# Swaps in a minibinder against an archaeal reverse transcriptase-like protein

The target is a reverse transcriptase-like protein from Archaea, possibly one domain of it: MDLVIYTDGASRNNPGNAAIGYLITNGKKELERGGEYLGVATNNQAEYRALIKALKEARKYNPNKITCYSDSNLMVNQLKGDWKVKEPQLKDLHSNIKELEKKFEKVHYKHVKRDNPGIQKCDKQANEVLDLHTKSI

The starting minibinder: MKKKYAIIRVEPKKGEVIFPANKYRTKEEAKEYVKEKPPYKGFNIVKAEIVSTKDSFVLHIKDDNGDEVLYFVINLEALLQ

Backbone model:
């Protein structure tokens, strides 16, 4: 099967309390959505970690092709090889994604705007997790 | 109306599994219950993960003392298939 994946990473105050959200679909229906609290991270770190989480979760569906949508123009262009990764912490995250790619036949990355419905669902998941952390303190 | 969703609470460090008696009509009602407040006062979340599918919802939280709570919201009708 082919997967269509949306991811979003959010950090409050950048860096600050951060979380990720993801949505995995088969192009027609939602298979899974989730979120994870990251602790303190930057927006760019959260975007990468959201994609790492989504690709790890995608393995159980045994996909042929994965298309990943993100509103991070930076991350998308870095993963496509069009832009260099200069930040050391992002280099590590970028390398993790390149290792994860090897577990799949084909992975594509595409940029979409933040108002995309799939991205908005991911934003909601990230905020749900951030709200859980806020209530605990 | 059928109440087909149940909550299971697991505390792995204590080796406890808790089956609250309440059932729910929808996954969203059960989700709201488990998200309403931390498990106890002083549970400071340092890890939190949510995973949701059509028939299930899992909340996994961990505090700064290493205590963990997992909530499983499950569709009882889906288990019987």

All structures and binding effects here are predicted by computer, not measured in a laboratory.

## Mutant 1: N44S and I50D

Binder loop residue N44 grazes target S136 and I137. I50, in binder strand 3, hydrogen-bonds backbone to backbone with target G35 and rests against E128, V129 and L132. Are these swaps expected to enhance or reduce affinity?

They are expected to reduce it greatly, and no reliable pose emerges. Aspartate probably suits the hydrophobic patch poorly, especially beside the target's acidic E128.

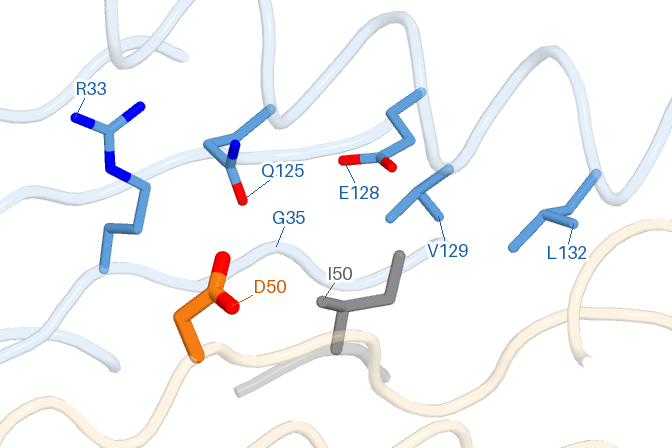
I50D laid onto the earlier pose near target G35, E128, V129 and L132, with the old side chain gray, the new one orange and target residues blue. Here and below, any dashes link polar atoms that lie close in one sampled model; the description keeps to bonds found in a majority of the models.

## Mutant 2: A48Q and T53M

In binder strand 3, A48 pairs with the backbone of target Y37, and T53 brushes target L31. How does this mutant's predicted binding compare with the parent sequence's?

It is predicted to be far worse, with no dependable placement. Polar glutamine may fit badly beside the target's hydrophobic residues, though methionine could also be responsible.

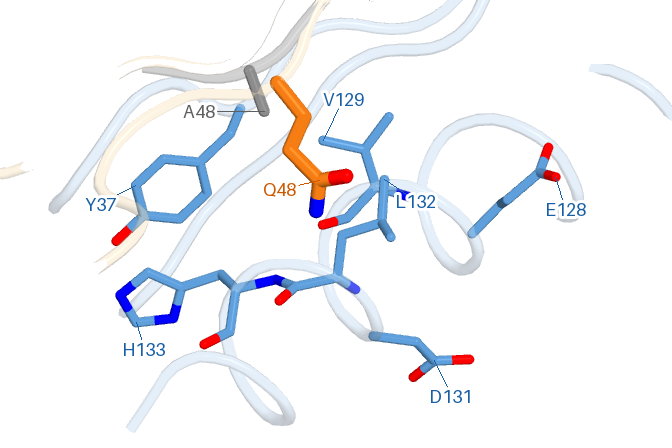
A48Q laid onto the earlier pose near target Y37, V129, L132 and H133.

## Mutant 3: F43Y and E49N

Binder loop residue F43 skims target S136. E49, in strand 3, forms a salt bridge with target K53 but lies near the like-charged E57. Would ordering this mutant give a better predicted binder?

No, the prediction is a worse one. Its pose is uncertain, so contacts cannot explain the decline.

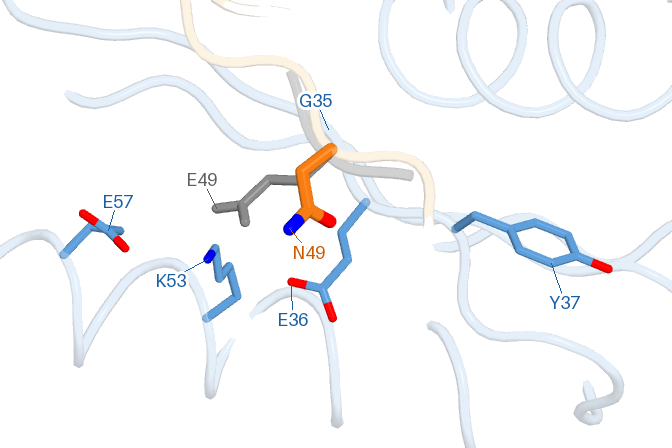
E49N near target E36, K53 and E57.

## Mutant 4: F43A and E49K

These swaps remove the binder ring that skims target S136 and reverse the charge facing target K53. For binding, is this an upgrade or a downgrade?

It is a predicted downgrade. Binder A43 still grazes S136, and I45 gains a backbone hydrogen bond to target H133. Binder K49 now sits near target K53, suggesting repulsion, though losing the ring may also matter.

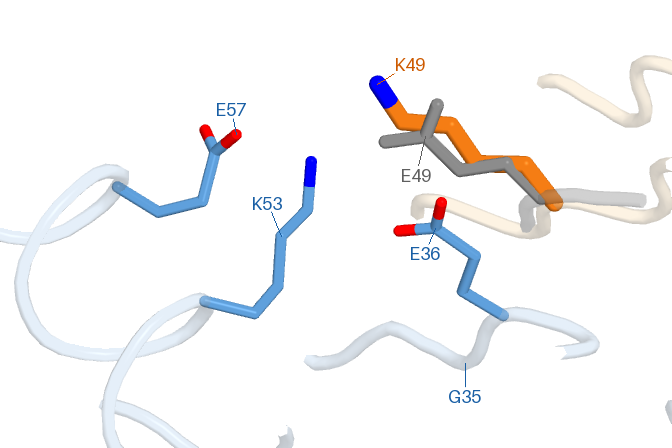
E49K near target K53 and E57.

## Mutant 5: K35T and V46K

K35, in binder helix 1, leans on target E128 and L132 and forms a salt bridge with E128. V46, in strand 3, brushes target Y37. Does this mutant weaken or strengthen the association?

It is predicted to do neither. Binder T35 keeps only the L132 contact, K46 still brushes Y37, and I45 loses its backbone hydrogen bond to target S136. The salt bridge seems dispensable.

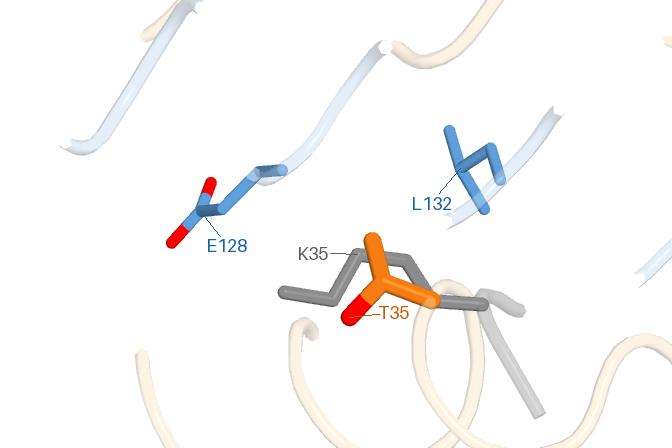
K35T near target E128 and L132.

## Mutant 6: N44K and E49S

Binder N44 grazes target S136 and I137, while E49 lies by target K53 and E57. Plainly, do these swaps help or harm binding?

They are predicted to help, and this becomes the parent sequence. Binder S49 nestles against target E36, K44 grazes S136, and I45 gains a backbone hydrogen bond to target H133. A small neutral residue may suit these mixed charges, but neither swap is tested alone.

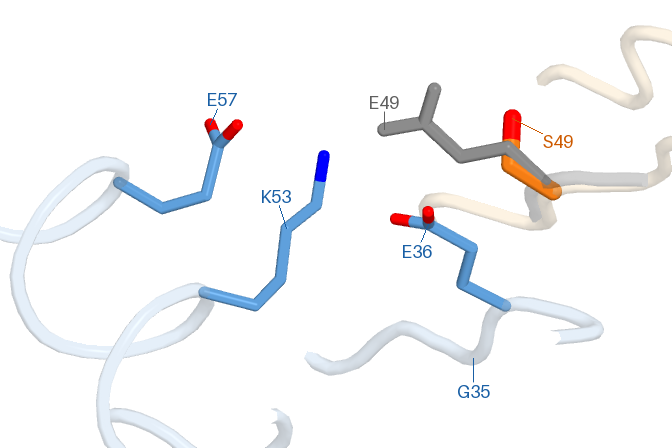
E49S near target E36, K53 and E57.

## Mutant 7: E36Q and K44R

E36, in binder helix 1, forms a salt bridge with target K135, and binder K44 grazes target S136. Should affinity rise or fall?

Neither is expected. Binder Q36 only brushes K135, and R44 skims S136 and I137. Both positions appear peripheral.

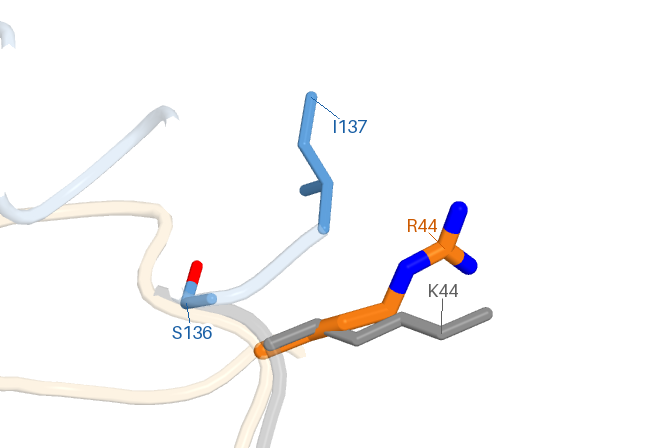
K44R near target S136 and I137.

## Mutant 8: F43L and L59E

Binder F43 lightly touches target S136, and L59, in strand 4, lightly touches target L132. How does binding compare with the parent sequence's?

It is modelled as far worse, without a trustworthy pose. A charge at 59 may disturb hydrophobic packing near L132 or within the binder, although F43L could contribute.

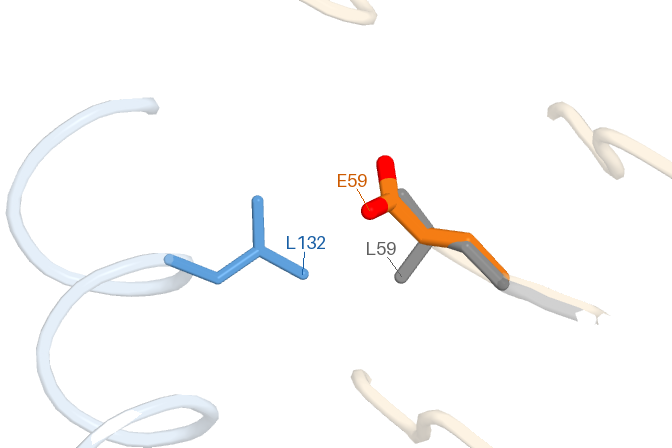
L59E near target L132.

## Mutant 9: F43W and S52I

Binder F43 skims target S136, while S52, in strand 3, pairs with the backbone of target R33. Would ordering this mutant bring a better binder?

No, it is predicted to be equivalent. Binder W43 makes a backbone hydrogen bond to S136, and I52 keeps the pairing and adds packing against R33. However, binder K31 nears the like-charged R33, K35 and I45 leave target L132, and the salt bridge to target K135 goes. Gains and losses may cancel.

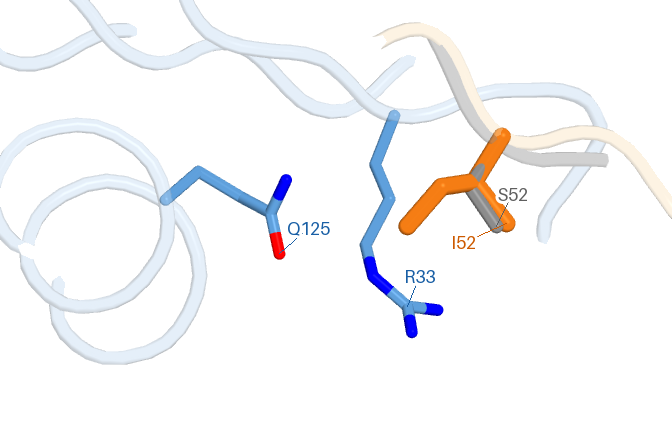
S52I near target R33 and Q125.

## Mutant 10: K35L and A48I

Binder K35 bridges to target E128 and touches L132, while binder A48 pairs with the backbone of target Y37. Is this an upgrade or a downgrade?

It is a predicted upgrade and becomes the parent sequence. Binder I48 keeps the pairing and fits against target Y37, V129, L132 and H133. Binder L35 touches E128 and makes a backbone hydrogen bond to target K135, while binder K31 takes over the salt bridge. The added hydrophobic packing may outweigh binder I45's lost contacts with L132, H133 and S136.

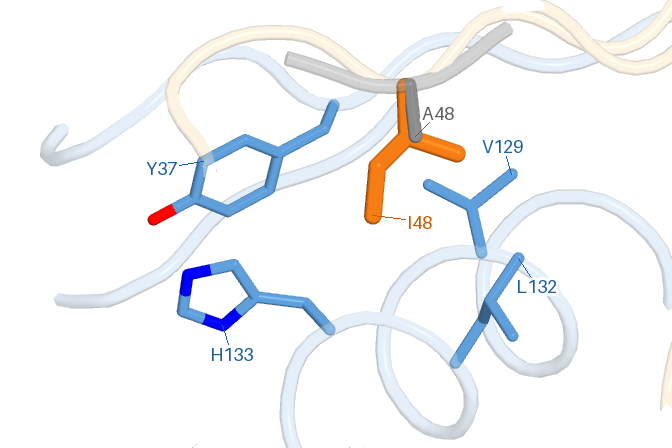
A48I near target Y37, V129, L132 and H133.

## Mutant 11: E36R and S52Y

Binder E36 forms a salt bridge with target K135, and S52 pairs with target R33. Does this mutant strengthen or weaken the association?

The prediction is essentially unchanged. Binder R36 makes no lasting contact. Y52 keeps the pairing, lies against target R33 and Q125, and hydrogen-bonds to E128, perhaps offsetting the lost bridge.

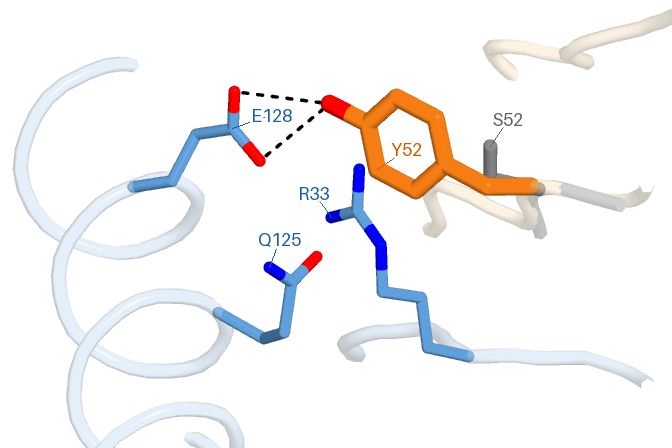
S52Y near target R33, Q125 and E128.

## Mutant 12: K44P and I48A

Binder K44 now has no lasting target contact, while I48 sits against target Y37, V129, L132 and H133. Do these swaps help or harm?

They are predicted to help, giving a new parent sequence. Binder A48 keeps only its backbone pairing, and P44 grazes target S136. Binder Y40 gains packing on S136, and I45 regains L132 and its hydrogen bond to S136, while I50 leaves target E128 and V51 leaves E32. Proline may steady the loop, or alanine may give it room.

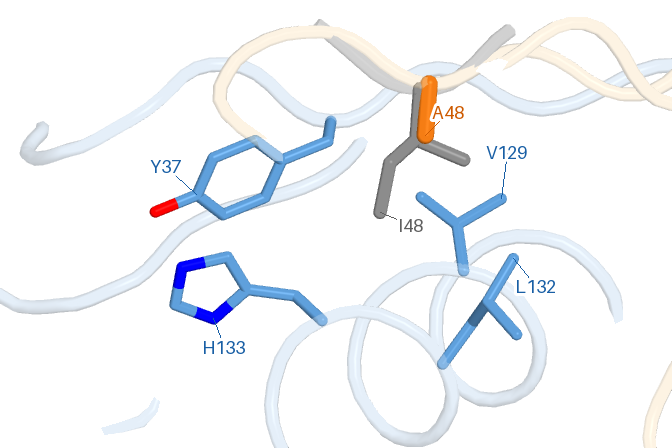
I48A near target Y37, V129, L132 and H133.

## Mutant 13: K41P and F43M

In the binder loop, K41 brushes target K135 and S136, and F43 brushes S136. Are the swaps expected to enhance or reduce affinity?

They are expected to reduce it. Binder P41 loses contact, while M43 makes a backbone hydrogen bond to S136. Binder S49 and I50 gain packing, but L35 leaves target E128, Y40 leaves S136 and I45 leaves L132. The loop probably sits less well.

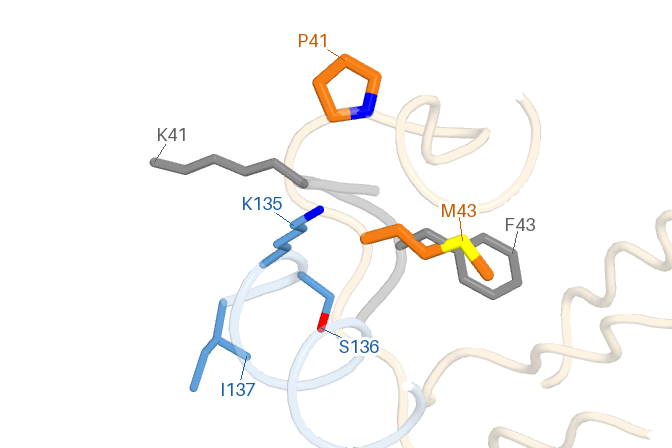
K41P and F43M near target K135, S136 and I137.

## Mutant 14: I50A and L59G

Binder I50 pairs with target G35 and presses against it, Q125 and V129. Binder L59 rests on target L132. How does this mutant compare with the parent sequence?

Predicted binding is far worse, with no reliable pose. Trimming both side chains probably hollows out the hydrophobic contact, and glycine may loosen strand 4.

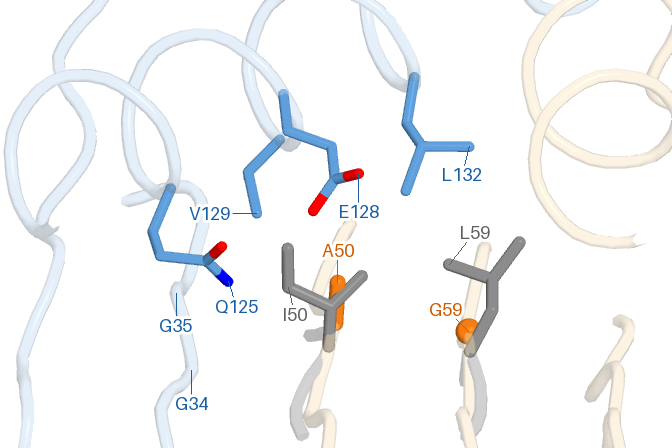
I50A and L59G near target G35, Q125, V129 and L132.

## Mutant 15: V51P and S52A

In binder strand 3, V51 skims target Y22 and E32 through G34, while S52 pairs with R33. Would this order deliver a better binder?

No, a far worse one is predicted, and its placement is uncertain. Proline lacks a backbone NH and likely distorts the pairing strand. Position 52 has tolerated other swaps, making it the lesser suspect.

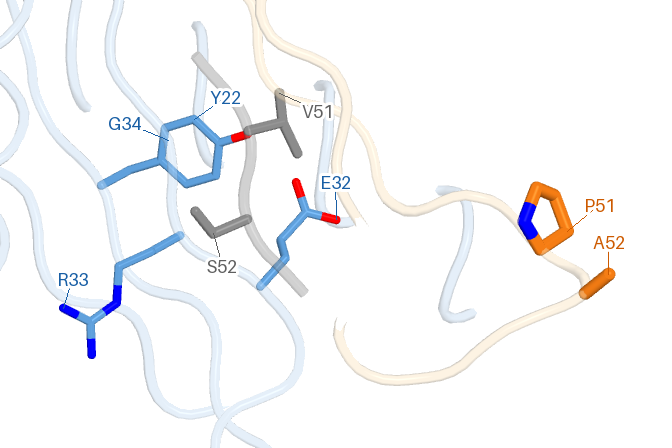
V51P and S52A laid onto the earlier pose near target Y22, E32, R33 and G34.

## Mutant 16: Y40R and T53V

Binder loop residue Y40 rests on target L132 and S136, and T53 brushes target L31 and E32. Is this an upgrade or a downgrade?

It is a steep predicted downgrade. Binder R40 makes no lasting contact, L35 leaves target E128 and I50 leaves Q125. New packing by binder V53, V51 and S49 and a hydrogen bond from I45 do not compensate. Losing the ring against L132 is a plausible cause.

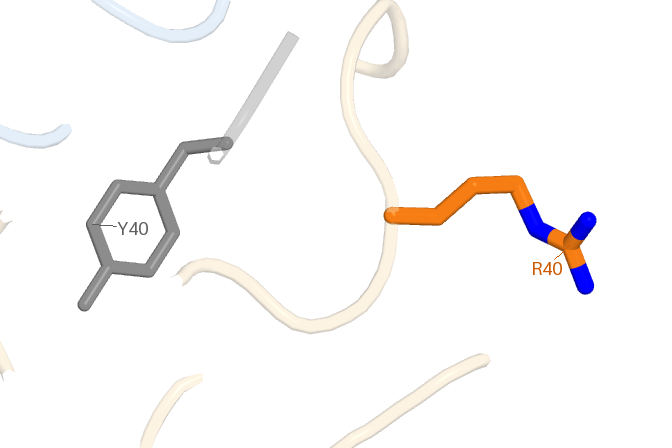
Y40R with the old binder laid onto the new pose, where no target residue is close enough to draw.

## Mutant 17: S49G and I50V

Binder S49 grazes target G35 and E36, and I50 contacts target G35, Q125 and V129. Do these swaps weaken or strengthen the association?

They are predicted to weaken it greatly. Binder G49 grazes the same residues, and V50 keeps the pairing and V129 but trades Q125 for G34. Such small shifts hardly explain the drop, though glycine may make the strand too flexible.

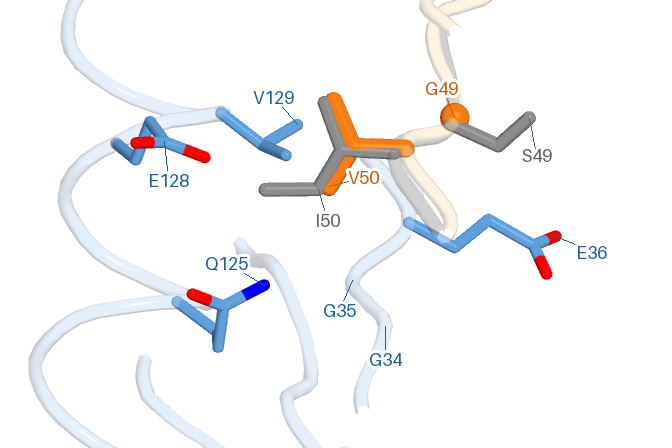
S49G and I50V near target G34, G35, E36, Q125 and V129.

## Mutant 18: K23V and T53P

Binder loop residue K23 has no lasting target contact, while T53 brushes target L31 and E32. Does this pair help or harm binding?

It is predicted to do severe harm, leaving no dependable pose. Proline may disrupt the strand beside the pairing at 52, though K23V cannot be excluded.

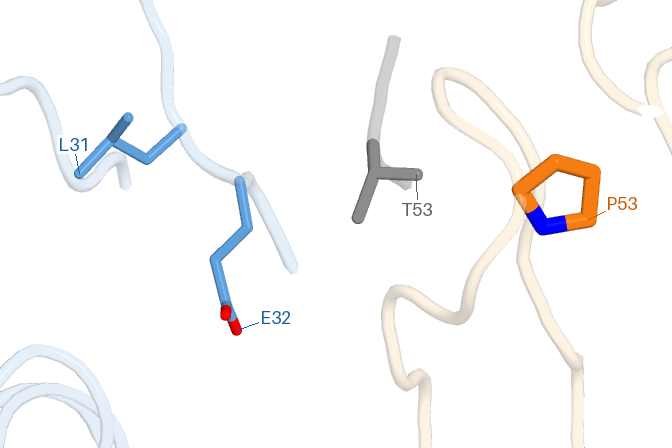
T53P laid onto the earlier pose near target L31 and E32.

## Mutant 19: F57W and L70F

Neither F57, in binder strand 4, nor L70, in strand 5, steadily touches the target. Should these swaps enhance or reduce affinity?

They are expected to enhance it, and both are kept. Neither new ring makes steady target contact. Binder I45 gains packing on target H133, and V51 and T53 on E32, while L35 leaves E128 and I50 loses its packing on G35 and Q125. The effect is presumably indirect, perhaps through the binder's own packing.

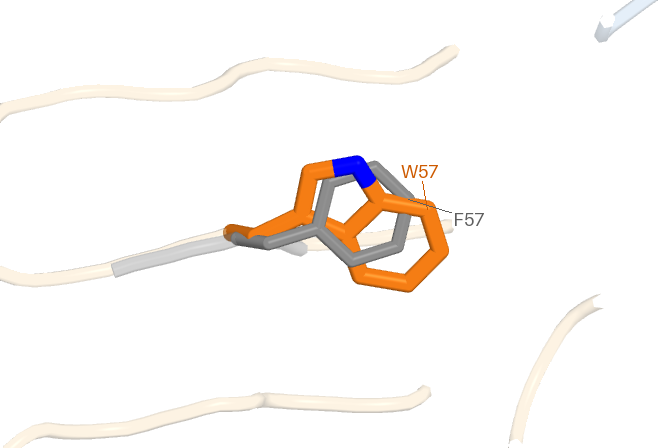
F57W, with no target residue close enough to draw.

## What the predictions favor

The best design is mutant 19, which carries K35L, N44P, E49S, F57W and L70F relative to the start. It is predicted to bind far better, with a confidently modelled interface: MKKKYAIIRVEPKKGEVIFPANKYRTKEEAKEYVLEKPPYKGFPIVKASIVSTKDSWVLHIKDDNGDEVFYFVINLEALLQ

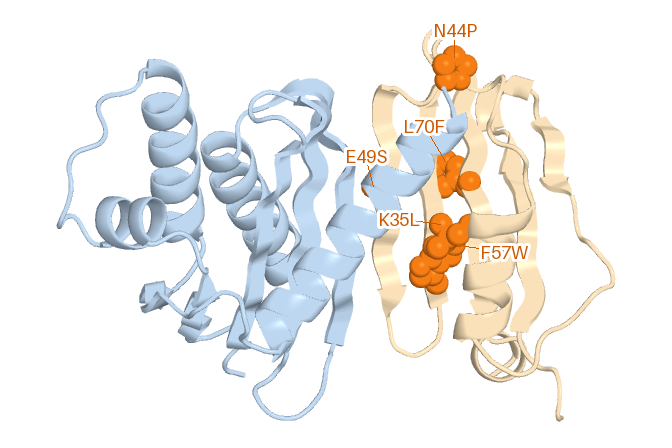
The final complex, with the target pale blue, the binder pale orange and side chains that differ from the start as orange spheres.

The predictions favor a binder strand whose backbone at 48, 50 and 52 pairs with target Y37, G35 and R33, with V51 and T53 against target E32. Alanine suffices at 48, serine suits 49, and 52 accepts bulky side chains.

Along the target helix, they favor hydrophobic cover: binder I50 on V129, and Y40, I45 and L59 on L132, with the loop also reaching H133, K135 and S136. Binder K31 bridges to target E128, and L35 makes a backbone hydrogen bond to K135. Individual salt bridges seem negotiable.

Since swaps come in pairs, the warnings are inferences. Avoid shrinking or charging binder positions 50 and 59, placing proline or glycine in the pairing strand, and replacing Y40 with arginine. Replace F43 or T53 with caution, since only F43W appears in a mutant that holds its predicted binding.